Researcher: The target is a DUF721 domain-containing protein from Chloroflexota.

Target sequence: MAQLQITYLLRLGTQERWRRLCQEVAGSRREQFEASCQQAGITQVQIGLVQTLCGELMLVTLNMHEPQQTLRVLVSSERPFDRWLRAQLQAMLGWNMQDVLSDPQPDLIFDWRQ

Starting minibinder: DNGIDAVVEVKPGTLQIDLWKDTEGNGVYDLLLVSVRFTFEATPEEQRKADEAGRRFLERFEKNRDADLGKRTILILLAVPIVAN

Predicted complex (target, then binder):
């Protein structure tokens, strides 16, 4: 079992967009969201918005059994909901999965010792 | 360099990466922009992988000194799976 916790300082004016996104995910897009979590192996999601002295923080907690698999799916899934969500996150947070995915591949050095 | 620096901390069962901003350009990093904490089962092998993930993240962070905050955040998230099997 593994947990990923993300705290992100929202840019001015984006907290209402985050709140609406969460409401849509919990409401009209709920079935699509649940299917995408199941595909990714996500067992629990907690999403929040917290007011602090430094501004408004987006809080996300994801629980999962296979973190490498989960993150691969979230980054590369072709499901319409997943593409929609990535586009929303790009517009709101500037996360560009395509730019990162087109960076040089990780150095996977196969070291075979038997 | 856009005034953002990274702090990596590896503890038993935890890899944490924080991005800080020097808001005044005076060398004081005073605003936390992003904090990512990855919690995992702390076997010796998993802990060694977390140490390696932290070092590899810092190498990628340096190669992307001109990247915006969004791209740097994705680099954090991509470092996390290296820890897990």
């Amino acid at each position: 079992m593994a947990q990923l916790q993300i705290t992100y300082l929202l840019r001015l004016g984006t907290q209402e967009r985050w709140r609406r996104l969460c409401q849509e995910v919990a409401g009209s897009r709920r079935e699509q969201f649940e299917a995408s979590c199941q595909q990714a192996g996500i067992t629990q999601v907690q999403i929040g918005l917290v007011q602090t002295l430094c501004g408004e923080l987006m809080l996300v907690t994801l629980n999962m059994h296979e973190p490498q698999q989960t993150l691969r799916v979230l980054v590369s899934s072709e499901r319409p909901f997943d593409r929609w969500l990535r586009a929303q996150l790009q517009a709101m947070l500037g996360w560009n999965m395509q730019d990162v995915l087109s960076d040089p591949q990780p150095d996977l050095i196969f070291d075979w010792r038997q | 360099d856009n005034g953002i620096d990274a702090v990596v901390e590896v503890k038993p069962g935890t890899l944490q990466i924080d991005l800080w901003k020097d808001t005044e350009g005076n060398g004081v990093y005073d605003l936390l922009l992003v904090s990512v904490r990855f919690t995992f089962e702390a076997t010796p092998e998993e802990q060694r992988k977390a140490d390696e993930a932290g070092r590899r993240f810092l190498e990628r962070f340096e190669k992307n000194r001109d990247a915006d905050l969004g791209k740097r955040t994705i680099l954090i998230l991509l470092a996390v799976p290296i820890v897990a099997n």

Modeller: All structures and outcomes here are model predictions, untested by experiment.

Researcher: What does E to K at position 46 do to binding? That binder residue, in helix 1, has no lasting target contact.

Modeller: Predicted binding is essentially unchanged, so the starting design remains the current lead. K46 also stays clear of the target, which probably explains why reversing the charge matters little.

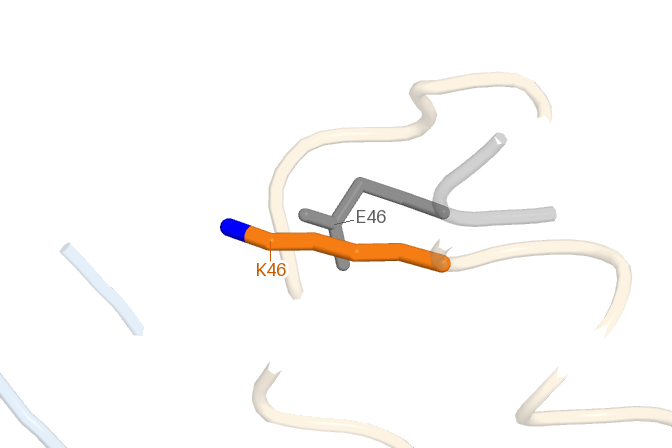
The swap E to K at position 46, with no target residue near enough to draw; close-ups show old side chains gray, new ones orange and target residues blue. Only one of the repeated predictions is pictured each time, with dashes for its possible hydrogen bonds; the text follows the consensus of the predictions, so the two can differ.

Researcher: Would T to Q at position 39, L to R at 75 and L to W at 77 give a better binder? In strand 3, T39 pairs backbones with target Q3. In helix 2, L75 grazes target V100 and D103, while L77 rests against I6 and W95.

Modeller: No, a far worse one is predicted, with no reliable placement on the target. Added charge and bulk may disrupt the helix's greasy face, but the swaps can't be separated.

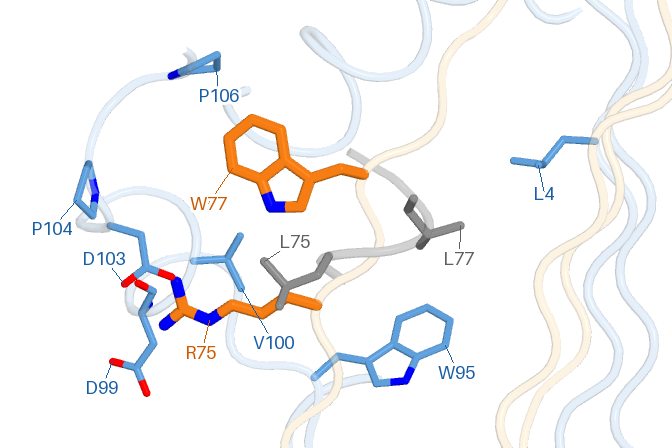
L to W at 77 and L to R at 75, overlaid on the earlier pose near target W95, V100 and D103.

Researcher: Does K to M at position 71 gain or lose affinity? This helix 2 lysine forms a salt bridge with target D103.

Modeller: It loses a great deal of predicted affinity. The binder shifts, M71 meets target Y8, and binder R72 approaches the like-charged target R86. The salt bridge probably helps position the helix.

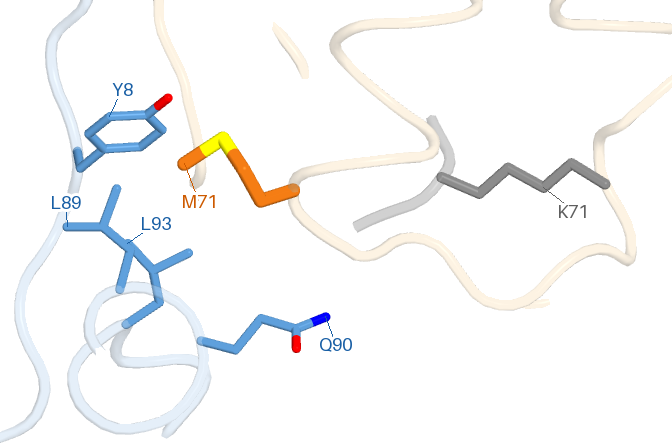
K to M at 71 near target Y8 and L93, with the old binder overlaid on the new pose.

Researcher: Would F to Y at position 38 destabilise the complex? The strand 3 ring lies against target A2, L4 and P67.

Modeller: No, predicted stability stays about the same, and the current lead stands. Y38 keeps those neighbours, suggesting that the ring does the work and the hydroxyl adds little.

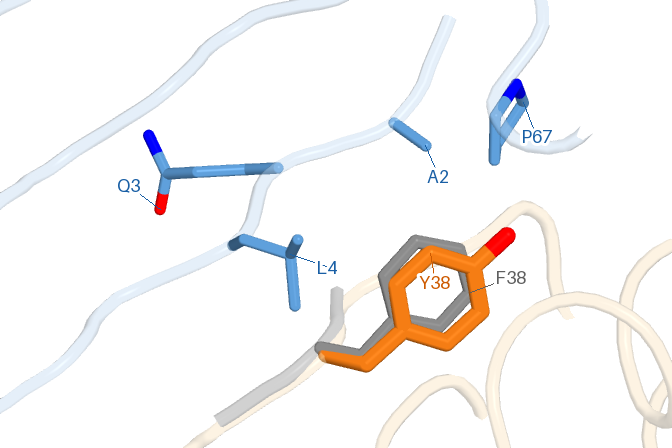
F to Y at 38 beside target A2, L4 and P67.

Researcher: Say what K to R at position 11, S to H at 35 and G to P at 70 do to the interaction. Binder K11, in strand 1, lacks stable contacts, S35 pairs backbones with target T7, and G70, in helix 2, brushes target L93, G94 and W95.

Modeller: They are predicted to loosen it drastically, leaving no trustworthy bound structure. Histidine might crowd the paired strands, though no swap is isolated.

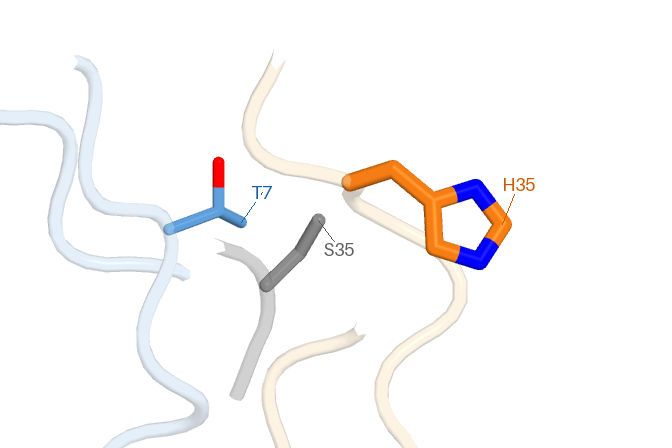
S to H at 35, overlaid on the earlier pose beside target T7.

Researcher: How do L to I at position 33, R to N at 37 and D to M at 68 affect binding? Binder L33 and R37 pair backbones with target L9 and Q5, R37 also leans on Q5, and loop residue D68 skims target G94.

Modeller: Predicted binding becomes much weaker. The binder sits differently, keeping both backbone pairings, but N37 no longer leans on Q5 and M68 finds no partner. These small losses don't clearly explain the drop.

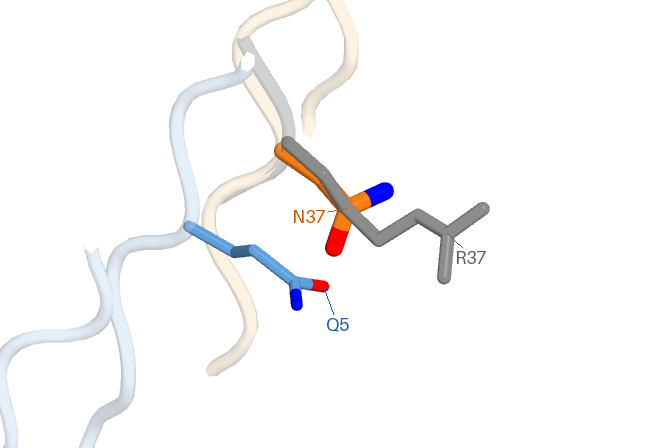
R to N at 37 beside target Q5.

Researcher: Would ordering L to E at position 31, E to M at 41 and L to W at 77 improve things? Binder L31 contacts target L9 and C54, loop residue E41 grazes M1, and L77 meets I6 and W95.

Modeller: No, this variant is predicted to be far worse, and its placement is uncertain. E31 brings charge to a nonpolar patch. W77 recurs in a large loss and may be too bulky, though it never appears alone.

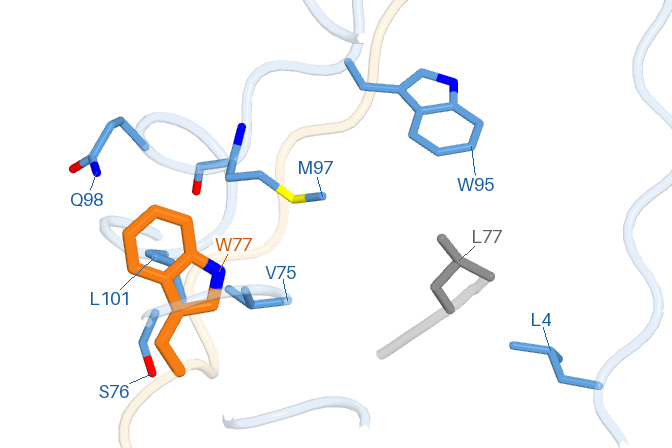
L to W at 77, overlaid on the earlier pose near target L4, W95 and M97.

Researcher: Is affinity gained or lost with R to A at position 60, G to P at 70 and P to A at 81? Binder R60, in helix 1, has no regular partner, G70 brushes target L93 through W95, and P81, in helix 2, contacts target L71.

Modeller: Predicted affinity is gained, and all three swaps enter the current lead. The binder shifts: P70 settles against target G94, A81 only grazes L71 and V100, and binder L77 reaches M97 and V100. A60 makes no lasting contact. Proline often suits a helix's start and strains its later turns, so this arrangement may seat helix 2 better, but the credit is shared.

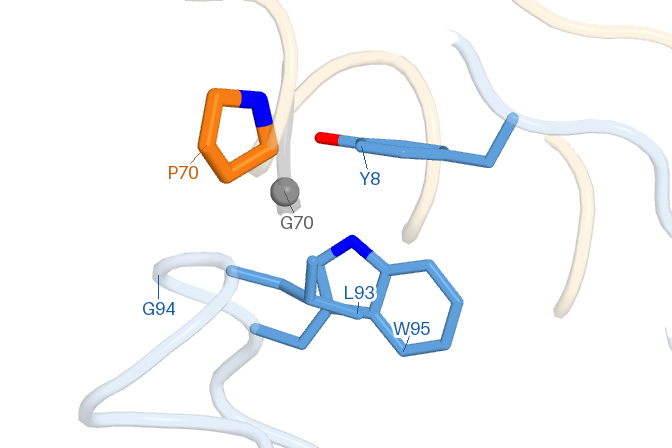
G to P at 70 near target L93, G94 and W95.

Researcher: Would L to F at position 33, L to I at 69 and P to I at 70 destabilise the complex? Binder L33 pairs with target L9, while L69 and P70 touch Y8 and G94 respectively.

Modeller: Yes, it is predicted to be less stable. F33 adds side-chain contact with target L9 and W95, but I70 moves to R86, L89 and Q90. Binder T73 trades its packing against Y8 and W95 for a hydrogen bond to Y8. Displacing the helix may outweigh the additions.

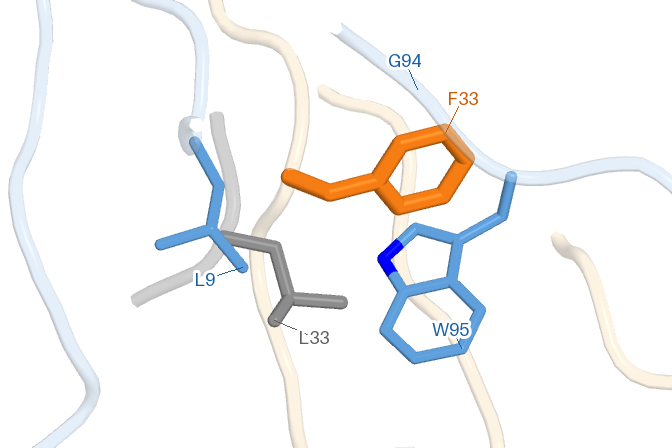
L to F at 33 near target L9 and W95.

Researcher: Say what E to K at position 41, L to E at 78 and A to G at 84 do. Binder E41 skims target M1, and in helix 2, L78 touches V100 and A84 touches P67.

Modeller: The predicted interaction loosens greatly, with no dependable docking. E78 may put negative charge too near target D99 and D103, and glycine may fray the helix end.

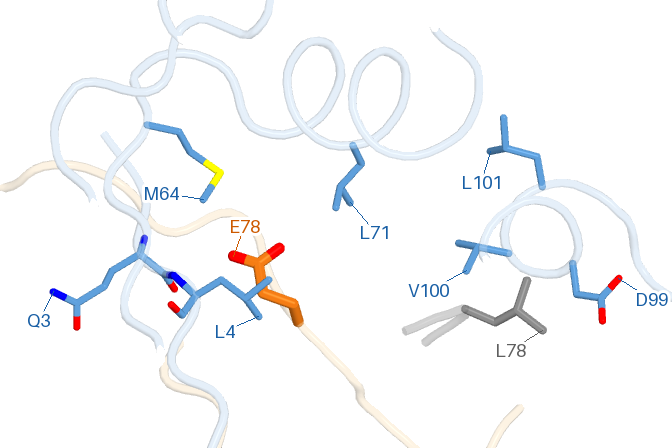
L to E at 78, overlaid on the earlier pose near target D99 and V100.

Researcher: What follows for binding from T to Y at position 39, L to V at 69 and A to S at 84? These binder residues meet target Q3, Y8 and P67 respectively.

Modeller: Predicted binding becomes weaker. All keep their partners, Y39 adds contact with target Q5, and S84 hydrogen-bonds to Q68's backbone. However, binder L77 leaves M97 and V100, which may cost more.

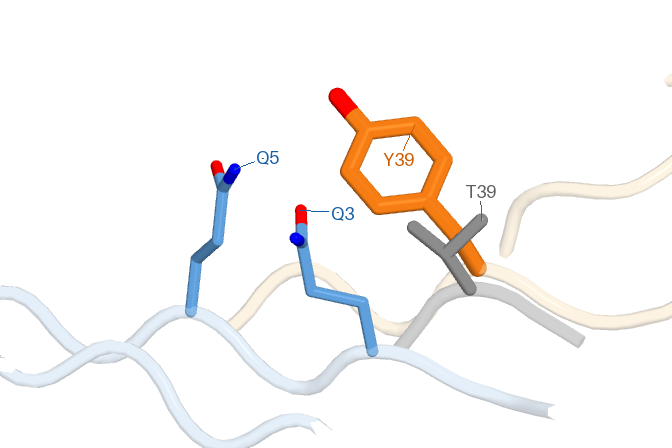
T to Y at 39 beside target Q3 and Q5.

Researcher: Would L to R at position 33, F to M at 38 and A to E at 84 make a better binder? L33 pairs with target L9, F38 covers A2 through L4 and P67, and A84 also meets P67.

Modeller: No, the prediction is far worse, without a credible bound arrangement. Losing the ring and adding charges beside nonpolar residues could both contribute.

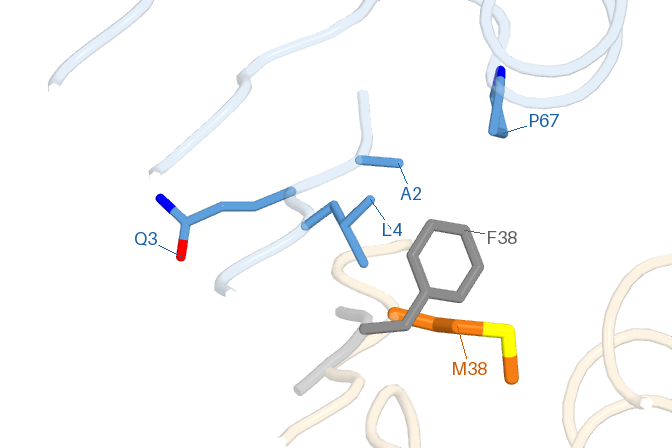
F to M at 38, overlaid on the earlier pose near target L4 and P67.

Researcher: Does affinity rise or fall with R to Q at position 37, N to F at 64 and V to L at 80? Binder R37 pairs with and leans on target Q5, N64 in helix 1 has no lasting contact, and V80 touches target L4.

Modeller: Predicted affinity falls sharply. Q37 keeps only the backbone pairing, F64 finds no partner, and L80 still meets L4. The binder shifts and L77 loses target M97 and V100, perhaps because the larger L80 nudges the helix away.

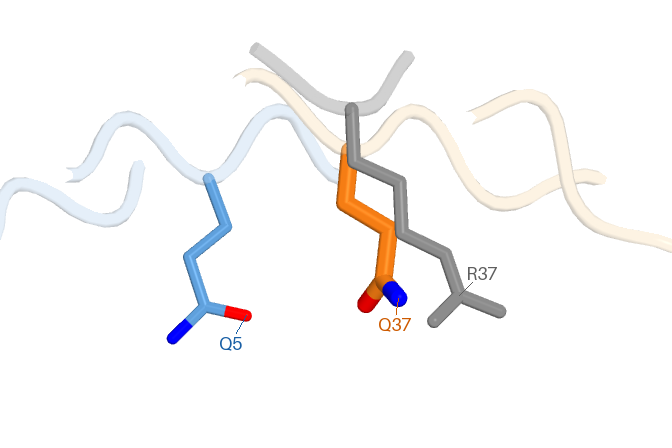
R to Q at 37 beside target Q5.

Researcher: Would L to Q at position 78, which rests against target V100, destabilise the complex?

Modeller: No, it is predicted to stabilise it, and this becomes the current lead. Q78 keeps V100, adds target P104 and hydrogen-bonds to the backbone of D99 and S102. Binder R56 also gains a salt bridge with D103, though a little helix packing is lost. The neutral amide can donate hydrogen bonds, unlike leucine or charged glutamate, which probably suits this stretch of backbone.

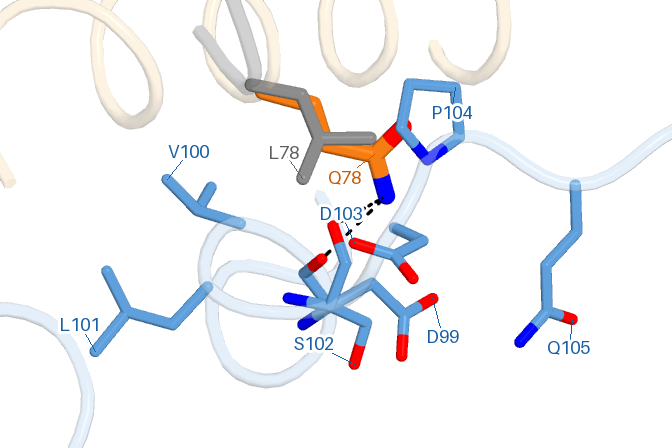
L to Q at 78 among target D99, V100, S102 and P104.

Researcher: Say what L to I at position 31, V to I at 36 and R to Y at 37 do. In strand 3, L31 meets target L9 and C54, V36 meets I6, and R37 pairs with Q5.

Modeller: The predicted interaction becomes far looser, with no convincing placement. The paired strands may be sensitive to side-chain shape, but the cause is unresolved.

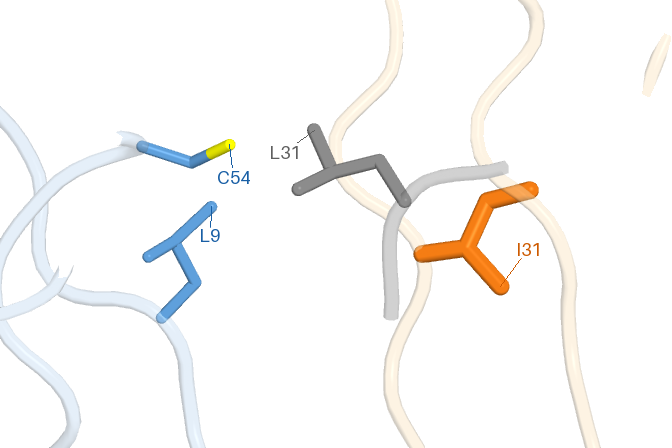
L to I at 31, overlaid on the earlier pose beside target L9 and C54.

Researcher: What happens to binding with L to M at position 31, R to P at 37 and A to N at 84? Their target partners are L9 and C54, Q5's backbone, and P67 respectively.

Modeller: Predicted binding becomes much weaker, and no reliable complex emerges. Proline lacks the backbone NH used in strand pairing, making P37 a plausible but unproven cause.

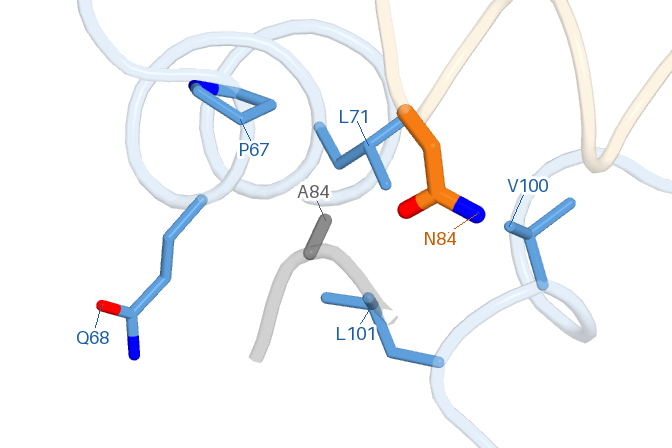
A to N at 84, overlaid on the earlier pose near target P67 and Q68.

Researcher: Would ordering L to Y at position 33, R to V at 37 and N to Y at 64 get me a better binder? L33 and R37 pair with target L9 and Q5, and N64 now hydrogen-bonds to target D107's backbone.

Modeller: No, an equivalent one is predicted, so the current lead stays. Both pairings survive, Y33 adds side-chain contact with L9, and Y64 loses the hydrogen bond. Gains and losses may cancel, and arginine appears dispensable at 37.

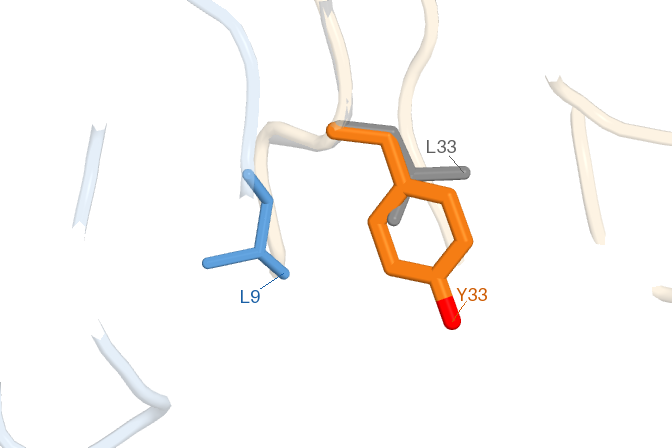
L to Y at 33 beside target L9.

Researcher: Which design is best overall?

Modeller: The one carrying R to A at position 60, G to P at 70, L to Q at 78 and P to A at 81. It is predicted to bind far better than the start, with a confidently modelled interface.

Final sequence: DNGIDAVVEVKPGTLQIDLWKDTEGNGVYDLLLVSVRFTFEATPEEQRKADEAGRRFLEAFEKNRDADLPKRTILILQAVAIVAN

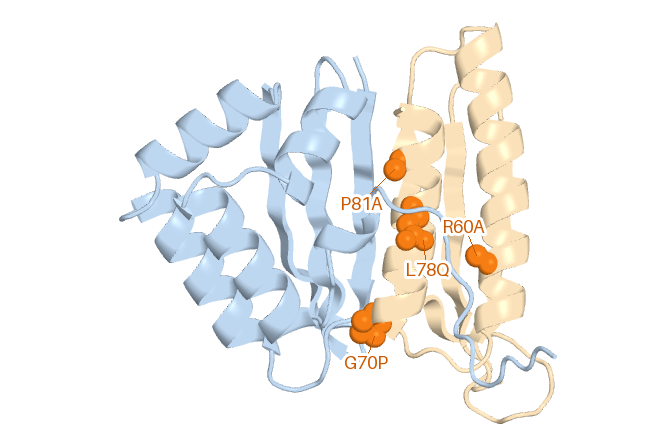
The final complex, with the target pale blue, the binder pale orange and changed side chains as orange spheres.

Researcher: What does this target want from a binder?

Modeller: The predictions favor a strand whose positions 33, 35, 37 and 39 pair backbones with target L9, T7, Q5 and Q3. Alongside, they favor nonpolar binder residues L31, V34 and V36, and an aromatic ring at 38 against target L4 and P67.

In helix 2, they favor L69, P70, T73, I74 and L77 across target Y8, G94, W95 and V100, with compact residues at 80, 81 and 84. Position 78 prefers a neutral hydrogen-bond donor, and target D103 appears to want a positive partner, supplied by binder R56 in the final model.

They argue against methionine replacing binder K71. More tentatively, since these swaps come in groups, avoid tryptophan at 77, proline in the pairing strand, and acidic residues at 31, 78 or 84.